# Refining a Nanobody Against a GrpB Family Protein

The target is a bacterial GrpB family protein, and the binder is a nanobody; residues are numbered sequentially along each chain.

Target sequence: MAELFHLRDVPRAQLDAERDRVLARLRSALPPAADAREVGSTAIPTLPGKGDLDLLVRAPAPAFDATRAALDALFPRDPQQLSCADYQGYRVPSPLGLDIAIQLTVLDGRWDDFLPFLDALRTDPDLLARYAALKRAWDGRPMDAYREAKAAFIRAALAAQRARRSADQRPSRSRRSPQTGPSSAAST

Starting binder sequence: QVQLVESGGGSVQAGGSLRLSCAASGSTFGLPLMGWYRQAPGKQRELVAAIMTDGETNYADFVKGRFTISRDNAKNTVYLQMNSLKPEDTAVYYCKAIRTRDYSILAGVHYWGQGTQVTVSS

The two are predicted to dock like this:
């Protein structure tokens, strides 16, 4: 009935084998302009998670439809994920019984926030520690509530990252908040 | 939290029509996507139609112009007009919404309704 969130330790060798298998298929089938890589918690060795393997495919807008067609020929679409003109989720069968997902998005499109978040985790040890702590605190608790807490965390992290990048590009007198629109007030 | 409540399901003869409605309530700011999915017995849940806040739509190929999705942004309500119904359209139809700001997929939260039964008899 109510799904619970559980942390799982999946052997790195199993994750690597399945990642490499799926990436090899993608490299042979996808248009050259498409980029495919591991994302999610397994992309950071010290980060706990559900043990799901998440792959991201990014395609420039002119290549998106061809990339989606290639993925449609390879894997079933995931009915639980968003499906629209510029995003498609897929489930990948795993002989090892791993949960494997592919997320297809338009490069620099409105849904393209996977790599910015991964970069934030890799470059901010305090953020990574807080994210790991959030996952441990939710272990064994309702999945839907965990997803809400995770969404709030990610939103805050992406907003802070945008504010830091804006301040770095304009390093004049002060930093500003990450709000879009009228003002960017710095905090330090 | 968002609650989705479907209505308008029922039984009809082949060739008939039904209109499904789904009202979203609760924290409904930032619902960029609403839509309909269906699940027949023994099959996986599949997209039927989705509609963005700006009116952009996405239909499954099997719809073939028979269904029309629309939304009333003021009421946070999505509709599915189903015409020329076939027995293979028999399924539980689920409303879906995604709540997010700035179209962030990682920060989006997906909500499902409880589903409404559509039965099309020949």

Every contact and outcome below is a structure prediction model's view of the interface, not a laboratory result.

## Pro32→Val

Residue 32 lies in CDR1 of the binder. In the starting design, the first baseline, Pro32 makes no steady contact with the target. The substitution exchanges its rigid ring for a small, branched hydrophobic side chain.

With Pro32→Val, the association of the binder with the target is predicted to improve, and the variant becomes the new baseline. Val32 now packs against the target's Trp111, a loop residue, and the binder's Met52 joins it there. The likely reason is added hydrophobic contact with a large aromatic surface.

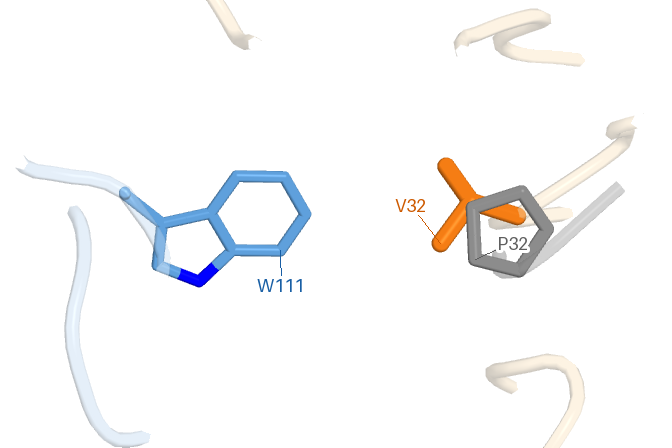
Close-up of Pro32→Val, with the old side chain in gray, the new one in orange and the target's Trp111 in blue. The close-ups each come from a single predicted structure, whose polar contacts are dashed; the text counts only contacts that most of the models share.

## Asp102→Met

Asp102 sits in CDR3, the long loop that supplies much of the binder's contact surface. Its negative charge forms a salt bridge with the target's Arg162, on a helix. Methionine is longer and hydrophobic, and carries no charge.

The Asp102→Met variant of the binder loses affinity, according to the model, so the baseline stays as it was. Met102 makes only slight contact with Arg162. An uncharged side chain cannot replace the salt bridge, which probably accounts for the loss.

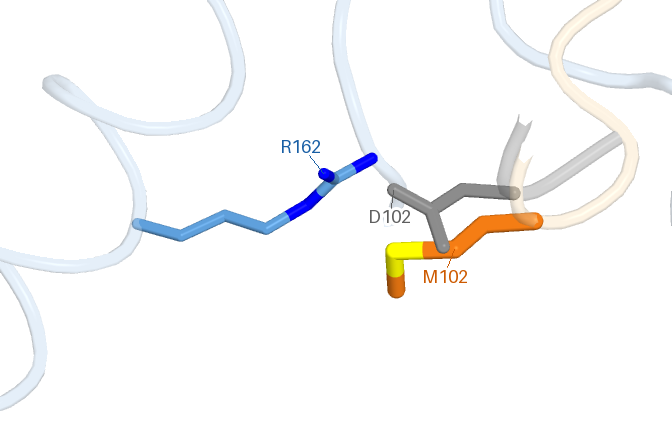
Close-up of Asp102→Met beside the target's Arg162.

## Gly108→Ala

Gly108, also in CDR3, has no steady contact with the target. The substitution adds a single methyl group.

When Gly108→Ala is tried, predicted binding to the target rises, and the change is carried forward. Yet Ala108 only grazes the target's Ala151, so the contacts do not explain the gain. Alanine is less flexible than glycine, and a steadier loop is one possible reason.

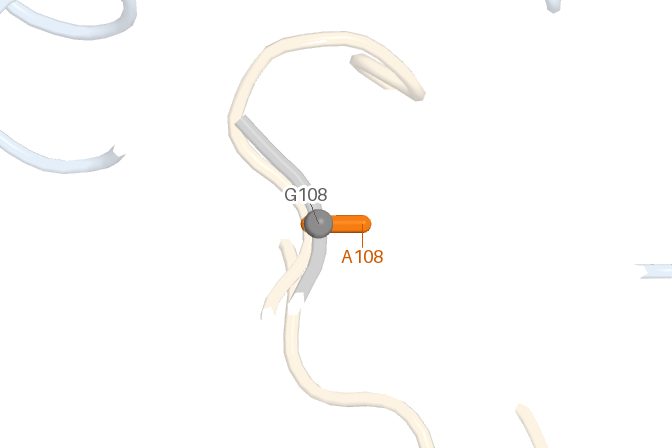
Close-up of Gly108→Ala, where no target residue is close enough to be drawn.

## Asn58→His + Asp102→Tyr + Ile105→Tyr

This variant changes three binder positions at once. Asn58, in CDR2, hydrogen-bonds to both the side chain and the backbone of the target's Ser83. Asp102 holds its salt bridge with Arg162. Ile105, in CDR3, packs on the target's Leu82, Tyr87, Trp111 and Phe114, while its backbone hydrogen-bonds to Asp113.

With all three in place, the association of the binder with the target seems, in the prediction, to deteriorate; the baseline is kept. His58 packs on Cys84 and Ala85 but loses the Ser83 bonds. Tyr102 still packs on Arg162, without the salt bridge. Tyr105 loses Trp111 and the backbone bond to Asp113. Lys96 of the binder gains hydrogen bonds to the target's backbone, evidently not enough to compensate. The three effects cannot be separated.

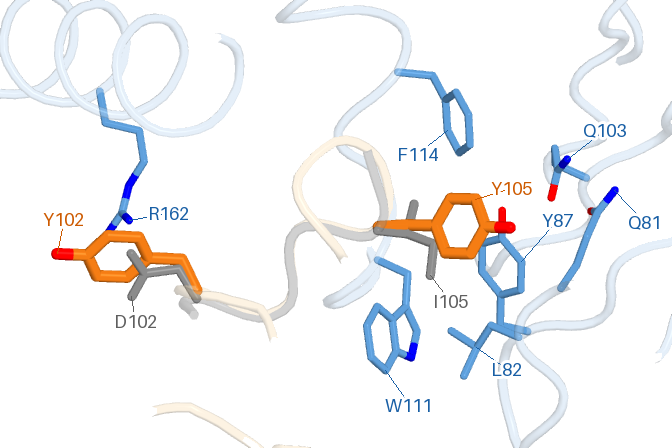
Close-up of Ile105→Tyr and Asp102→Tyr near the target's Leu82, Tyr87, Trp111, Phe114 and Arg162.

## Ala107→Phe

Ala107 is a small CDR3 residue lying against a helix of the target, where it packs on Ala151, Ile154 and Arg155. Phenylalanine keeps the hydrophobic character but is far larger.

The Ala107→Phe variant is predicted to lose much of its affinity, and the baseline does not change. The model cannot place the new side chain with confidence, so no new contacts can be described. Crowding is the natural inference: a bulky ring has been put where a methyl group fitted closely.

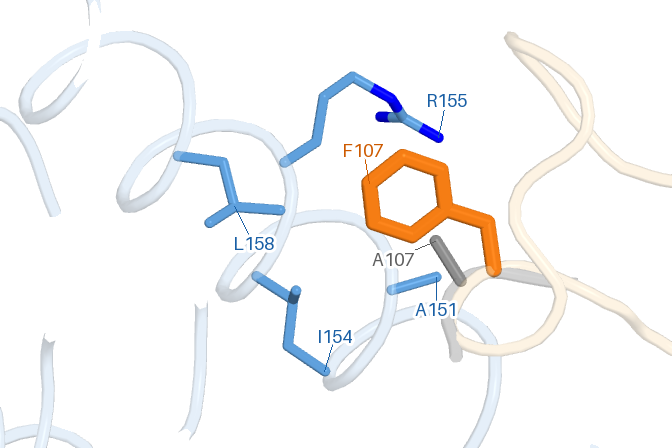
Close-up of Ala107→Phe against the target's Ala151, Ile154, Arg155 and Leu158.

## Tyr103→Arg + Leu106→Val + Tyr111→Leu

Three CDR3 residues change together. Tyr103 packs on the target's Arg110 and Trp111. Leu106 reaches Asp113, Phe114, Phe117 and Ile154, and its backbone hydrogen-bonds to Asp113. Tyr111 packs on and hydrogen-bonds to the target's Glu148.

With this trio tried, binding to the target drops sharply, per the model, and none of the three is kept. Arg103 brings a positive charge close to the target's Arg110, Val106 no longer reaches Phe117, and Leu111 makes little contact with Glu148 and cannot hydrogen-bond through its side chain. Each change looks unfavorable, but the variant does not show how much each one costs.

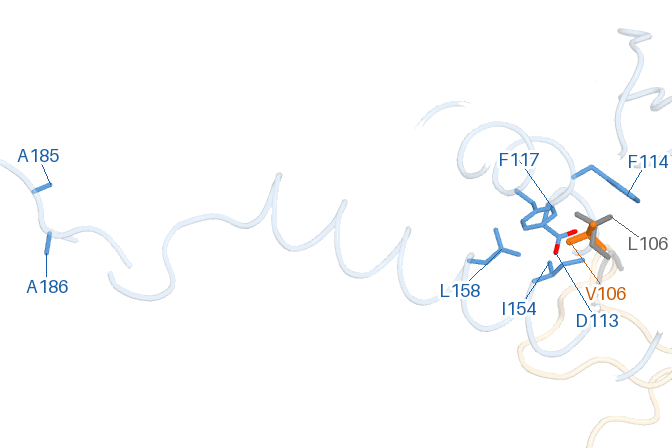
Close-up of Leu106→Val near the target's Asp113, Phe114, Phe117 and Ile154.

## Tyr103→Gly

Here position 103 changes alone. Tyr103 packs on the target's Arg110 and Trp111, and glycine removes the side chain entirely.

With Tyr103→Gly, the association of the binder with the target appears weaker in the prediction, and the baseline stands. Gly103 scarcely meets either residue, and the backbone hydrogen bonds from Ile105 and Leu106 to the target's Asp113 disappear as well. The likely cause is the loss of the aromatic surface, perhaps made worse by a looser loop.

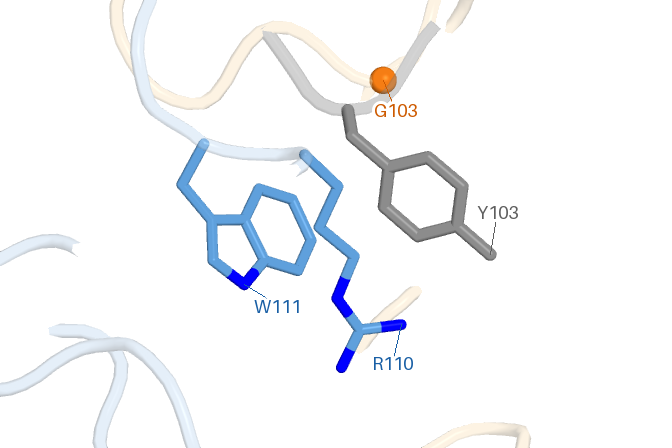
Close-up of Tyr103→Gly beside the target's Arg110 and Trp111.

## Asp102→Gln

Position 102 is tested again, this time with a side chain that is polar but uncharged. Asp102 still packs on the target's Arg162 and forms a salt bridge with it.

The Asp102→Gln variant keeps its affinity, as far as the model can tell. With no gain to justify a change, the baseline retains Asp102. Gln102 hydrogen-bonds to Arg162, and this polar contact plausibly makes up for the missing charge.

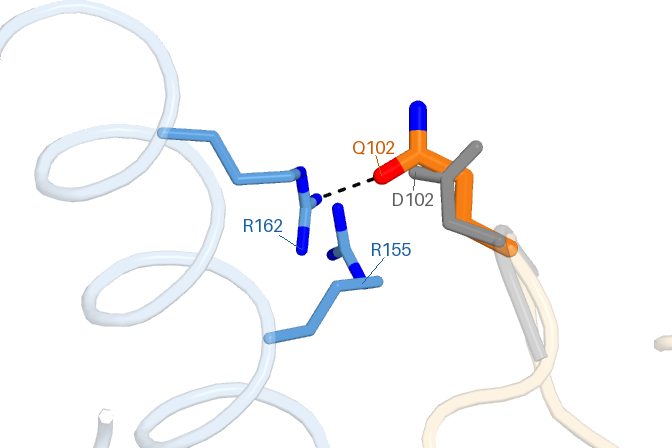
Close-up of Asp102→Gln near the target's Arg155 and Arg162.

## Ile105→Val

Ile105 packs on the target's Leu82, Tyr87, Trp111 and Phe114, with its backbone bonded to Asp113. Valine has the same branched, hydrophobic character and is one carbon smaller.

Trying Ile105→Val, the model has binding to the target rise, and Val105 enters the baseline. It gives up Leu82 but keeps the other three packing partners and the backbone bond. Nearby, the binder's Lys96 shifts its hydrogen bonds to the backbone of Pro79 and Gln81, and Trp112 gains one to Gln80. A slightly smaller side chain may simply fit this pocket better.

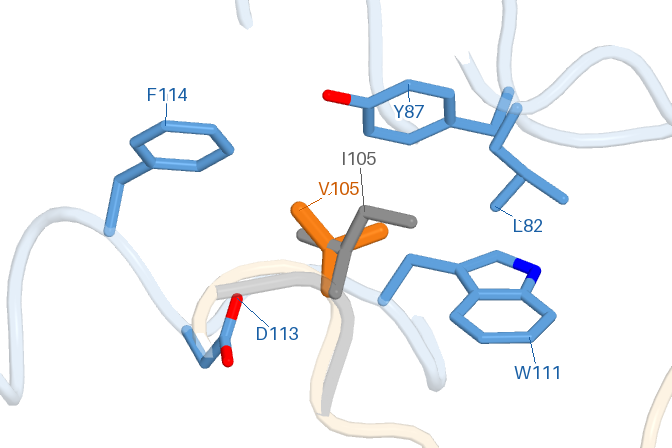
Close-up of Ile105→Val near the target's Leu82, Tyr87, Trp111, Asp113 and Phe114.

## Arg101→Val + Tyr103→Ile + His110→Arg

All three residues are in CDR3. Arg101 packs on the target's Arg155 despite their like charges. Tyr103 packs on Arg110 and Trp111. The binder's His110 hydrogen-bonds to the backbone of the target's Gln80 and packs on Gln81.

With these substitutions, the association of the binder with the target seems to deteriorate badly, in the model's view, and the baseline is unchanged. Val101 and Ile103 keep their predecessors' packing partners, and the binder's Arg110 keeps the bond to Gln80. That arginine, however, now lies near the target's Arg147, and this repulsion may contribute. So may the loss of the aromatic ring at 103; the combination leaves the matter open.

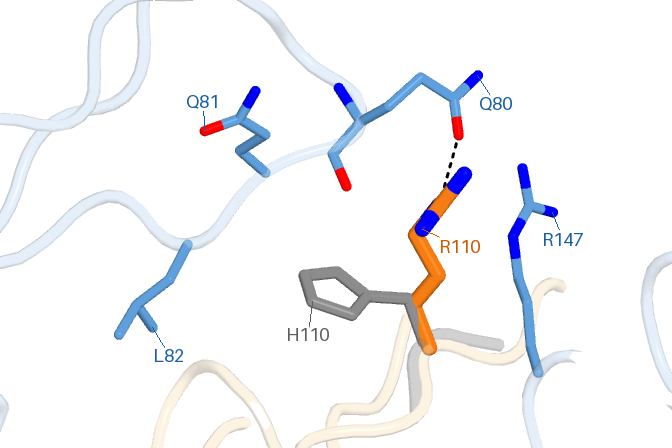
Close-up of His110→Arg near the target's Gln80, Gln81, Leu82 and Arg147.

## Asp102→Met again

The earlier methionine substitution returns, now in a baseline that also contains Ala108 and Val105. Asp102 still forms its salt bridge with the target's Arg162.

The Asp102→Met variant loses affinity in the prediction here too, and Asp102 remains. This time Met102 packs on Leu158, Ala159 and Arg162, and its backbone hydrogen-bonds to Arg162. Even with this fuller contact, the hydrophobic side chain seems unable to repay the lost charge pairing.

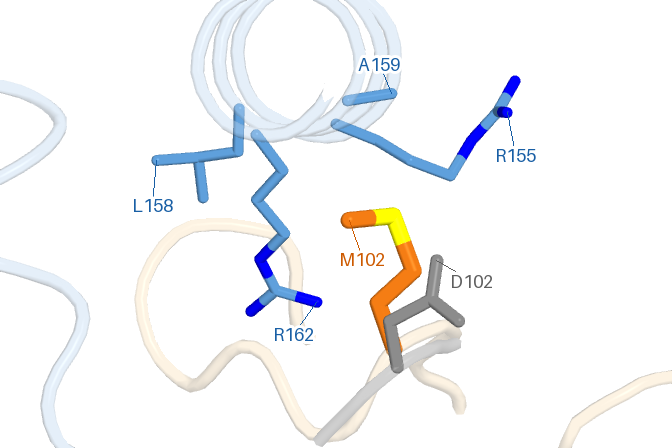
Close-up of Asp102→Met near the target's Arg155, Leu158, Ala159 and Arg162.

## Ile98→Thr

Ile98, early in CDR3, packs on the target's Leu82. Threonine is also branched, but smaller and more polar.

Once Ile98→Thr is tried, binding to the target rises, per the model, and Thr98 joins the baseline. It hardly meets Leu82. Instead, the binder's His110 moves onto Leu82, giving up its contacts with Gln80 and Gln81, while Thr100 packs on Trp111. The gain may come from this rearrangement, though the contacts alone do not settle it.

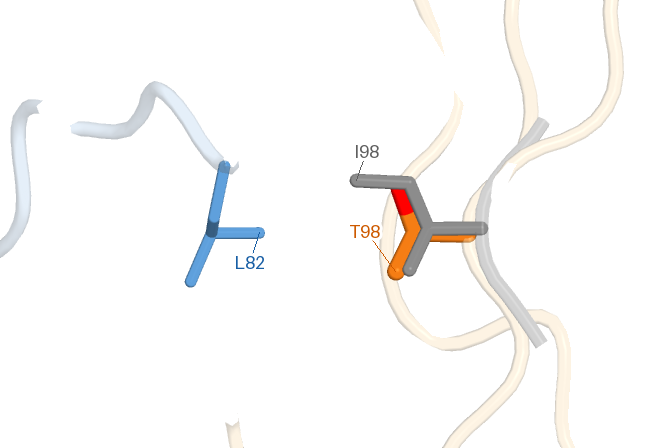
Close-up of Ile98→Thr beside the target's Leu82.

## Tyr103→Trp

Tyr103 again packs on the target's Arg110 and Trp111. Tryptophan offers a larger aromatic surface but lacks tyrosine's hydroxyl group.

With Tyr103→Trp, the association of the binder with the target is predicted to weaken, and Tyr103 stays. Trp103 packs on the same two residues, so the listed contacts do not explain the loss. The extra bulk may fit less well.

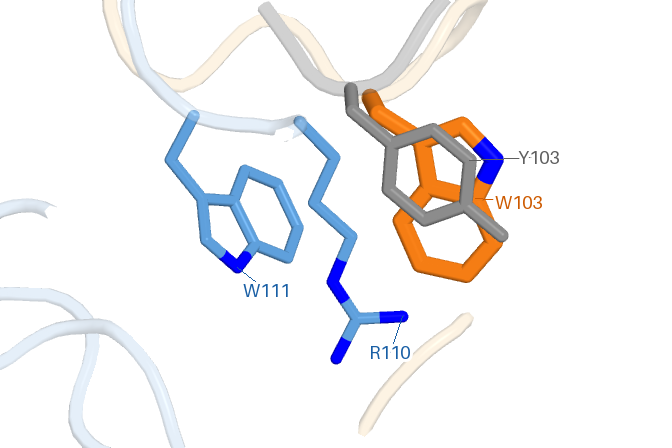
Close-up of Tyr103→Trp beside the target's Arg110 and Trp111.

## Leu106→Ile

Leu106 packs on the target's Asp113, Phe114, Phe117 and Ile154, and its backbone hydrogen-bonds to Asp113. Isoleucine has the same number of atoms and similar hydrophobicity, but branches closer to the backbone.

The Leu106→Ile variant loses a great deal of affinity, the model predicts, and the baseline is retained. Ile106 keeps only Phe114, and the backbone bond is gone. Contacts elsewhere, including Asn58 on Cys84, are lost too. Since size and polarity barely change, the side chain's shape is the likely culprit.

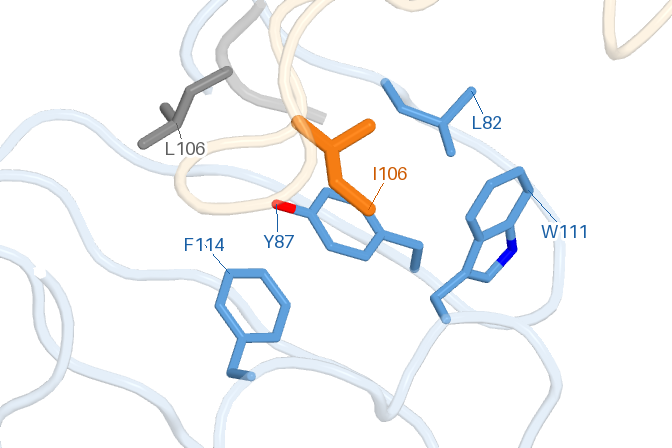
Close-up of Leu106→Ile, with the old binder laid onto the new pose, near the target's Leu82, Tyr87, Trp111 and Phe114.

## Ala50→Asn + Thr53→Ser + Arg101→Tyr

Two CDR2 residues and one CDR3 residue change. Ala50 lightly touches the target's Ser83, Thr53 has no steady contact, and Arg101 packs on Arg155, a residue of like charge.

Trying the three together, binding to the target rises, per the model, and all three are carried forward. Asn50 hydrogen-bonds to the backbone of Ser83, Ser53 still touches nothing steadily, and Tyr101 packs on Arg155 and Ala159. A new polar bond and relief from like charges are both plausible reasons, but the credit cannot be divided.

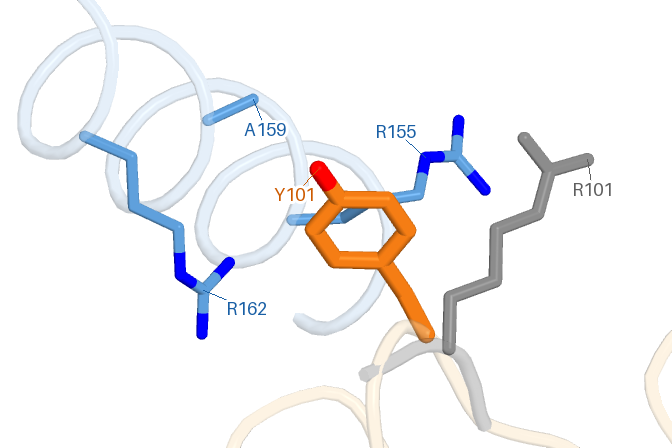
Close-up of Arg101→Tyr near the target's Arg155, Ala159 and Arg162.

## Tyr103→Phe

The last substitution removes only the hydroxyl group of Tyr103, which packs on the target's Arg110 and Trp111. The aromatic ring remains.

With Tyr103→Phe, the association of the binder with the target seems to deteriorate markedly, again as a prediction, and Tyr103 is kept. Phe103 packs on the same two residues, and a few contacts even appear elsewhere. The hydroxyl evidently matters to the model, but the contacts do not show why.

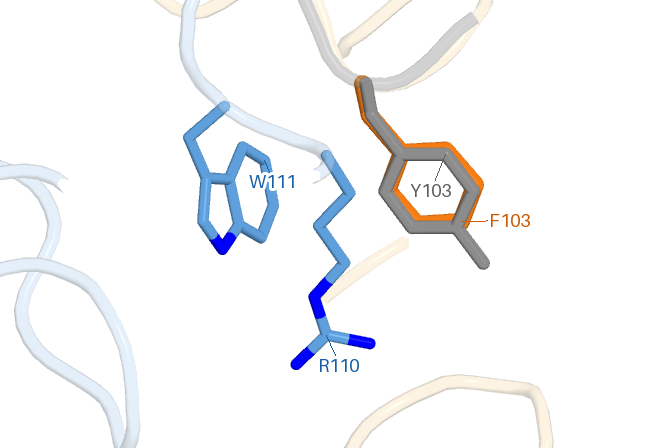
Close-up of Tyr103→Phe beside the target's Arg110 and Trp111.

## The final design

The best design is therefore the baseline that contains Val32, Asn50, Ser53, Thr98, Tyr101, Val105 and Ala108. The model ranks it far above the starting binder and is confident of its interface.

Final binder sequence: QVQLVESGGGSVQAGGSLRLSCAASGSTFGLVLMGWYRQAPGKQRELVANIMSDGETNYADFVKGRFTISRDNAKNTVYLQMNSLKPEDTAVYYCKATRTYDYSVLAAVHYWGQGTQVTVSS

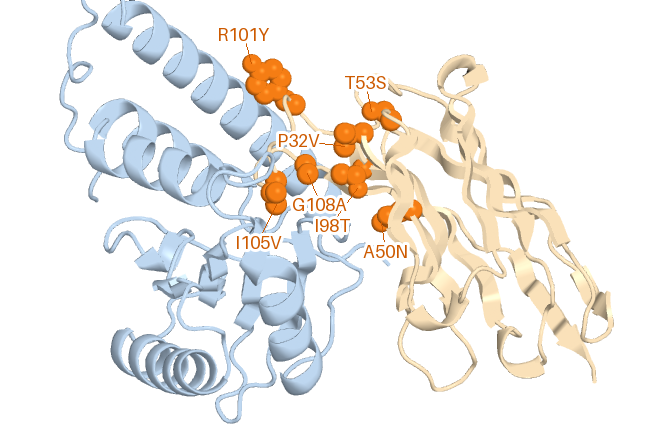
The whole final complex, with the target in pale blue, the binder in pale orange and the side chains that differ from the start as orange spheres.

## What this target wants from a binder

The predictions favor a CDR3 whose residues each suit a particular neighbor. Position 106 calls for leucine, reaching Phe114, Phe117 and Ile154: isoleucine alone is costly, and valine appears only in a losing combination. Position 105 favors a compact, branched hydrophobic side chain, with valine ahead of isoleucine. Position 107 should stay small, since phenylalanine fares very poorly there.

Position 103 favors tyrosine against the target's Arg110 and Trp111. Glycine, tryptophan and phenylalanine all do worse singly, so neither packing nor an aromatic ring is sufficient. Position 102 needs a polar partner for Arg162: aspartate and glutamine do about equally well, while methionine loses in both baselines.

Around the edges, valine at 32, threonine at 98 and alanine at 108 are each favored on their own. Asparagine at 50 and tyrosine at 101 look promising, but were tested only with other changes. The target's exposed arginines, Arg110, Arg147 and Arg155, argue against placing positive charge nearby, though this too rests on combined variants. Finally, the binder's Glu56 pairs with Arg110, and its Arg99 with Glu148; neither was varied, so their importance is inferred from charge alone.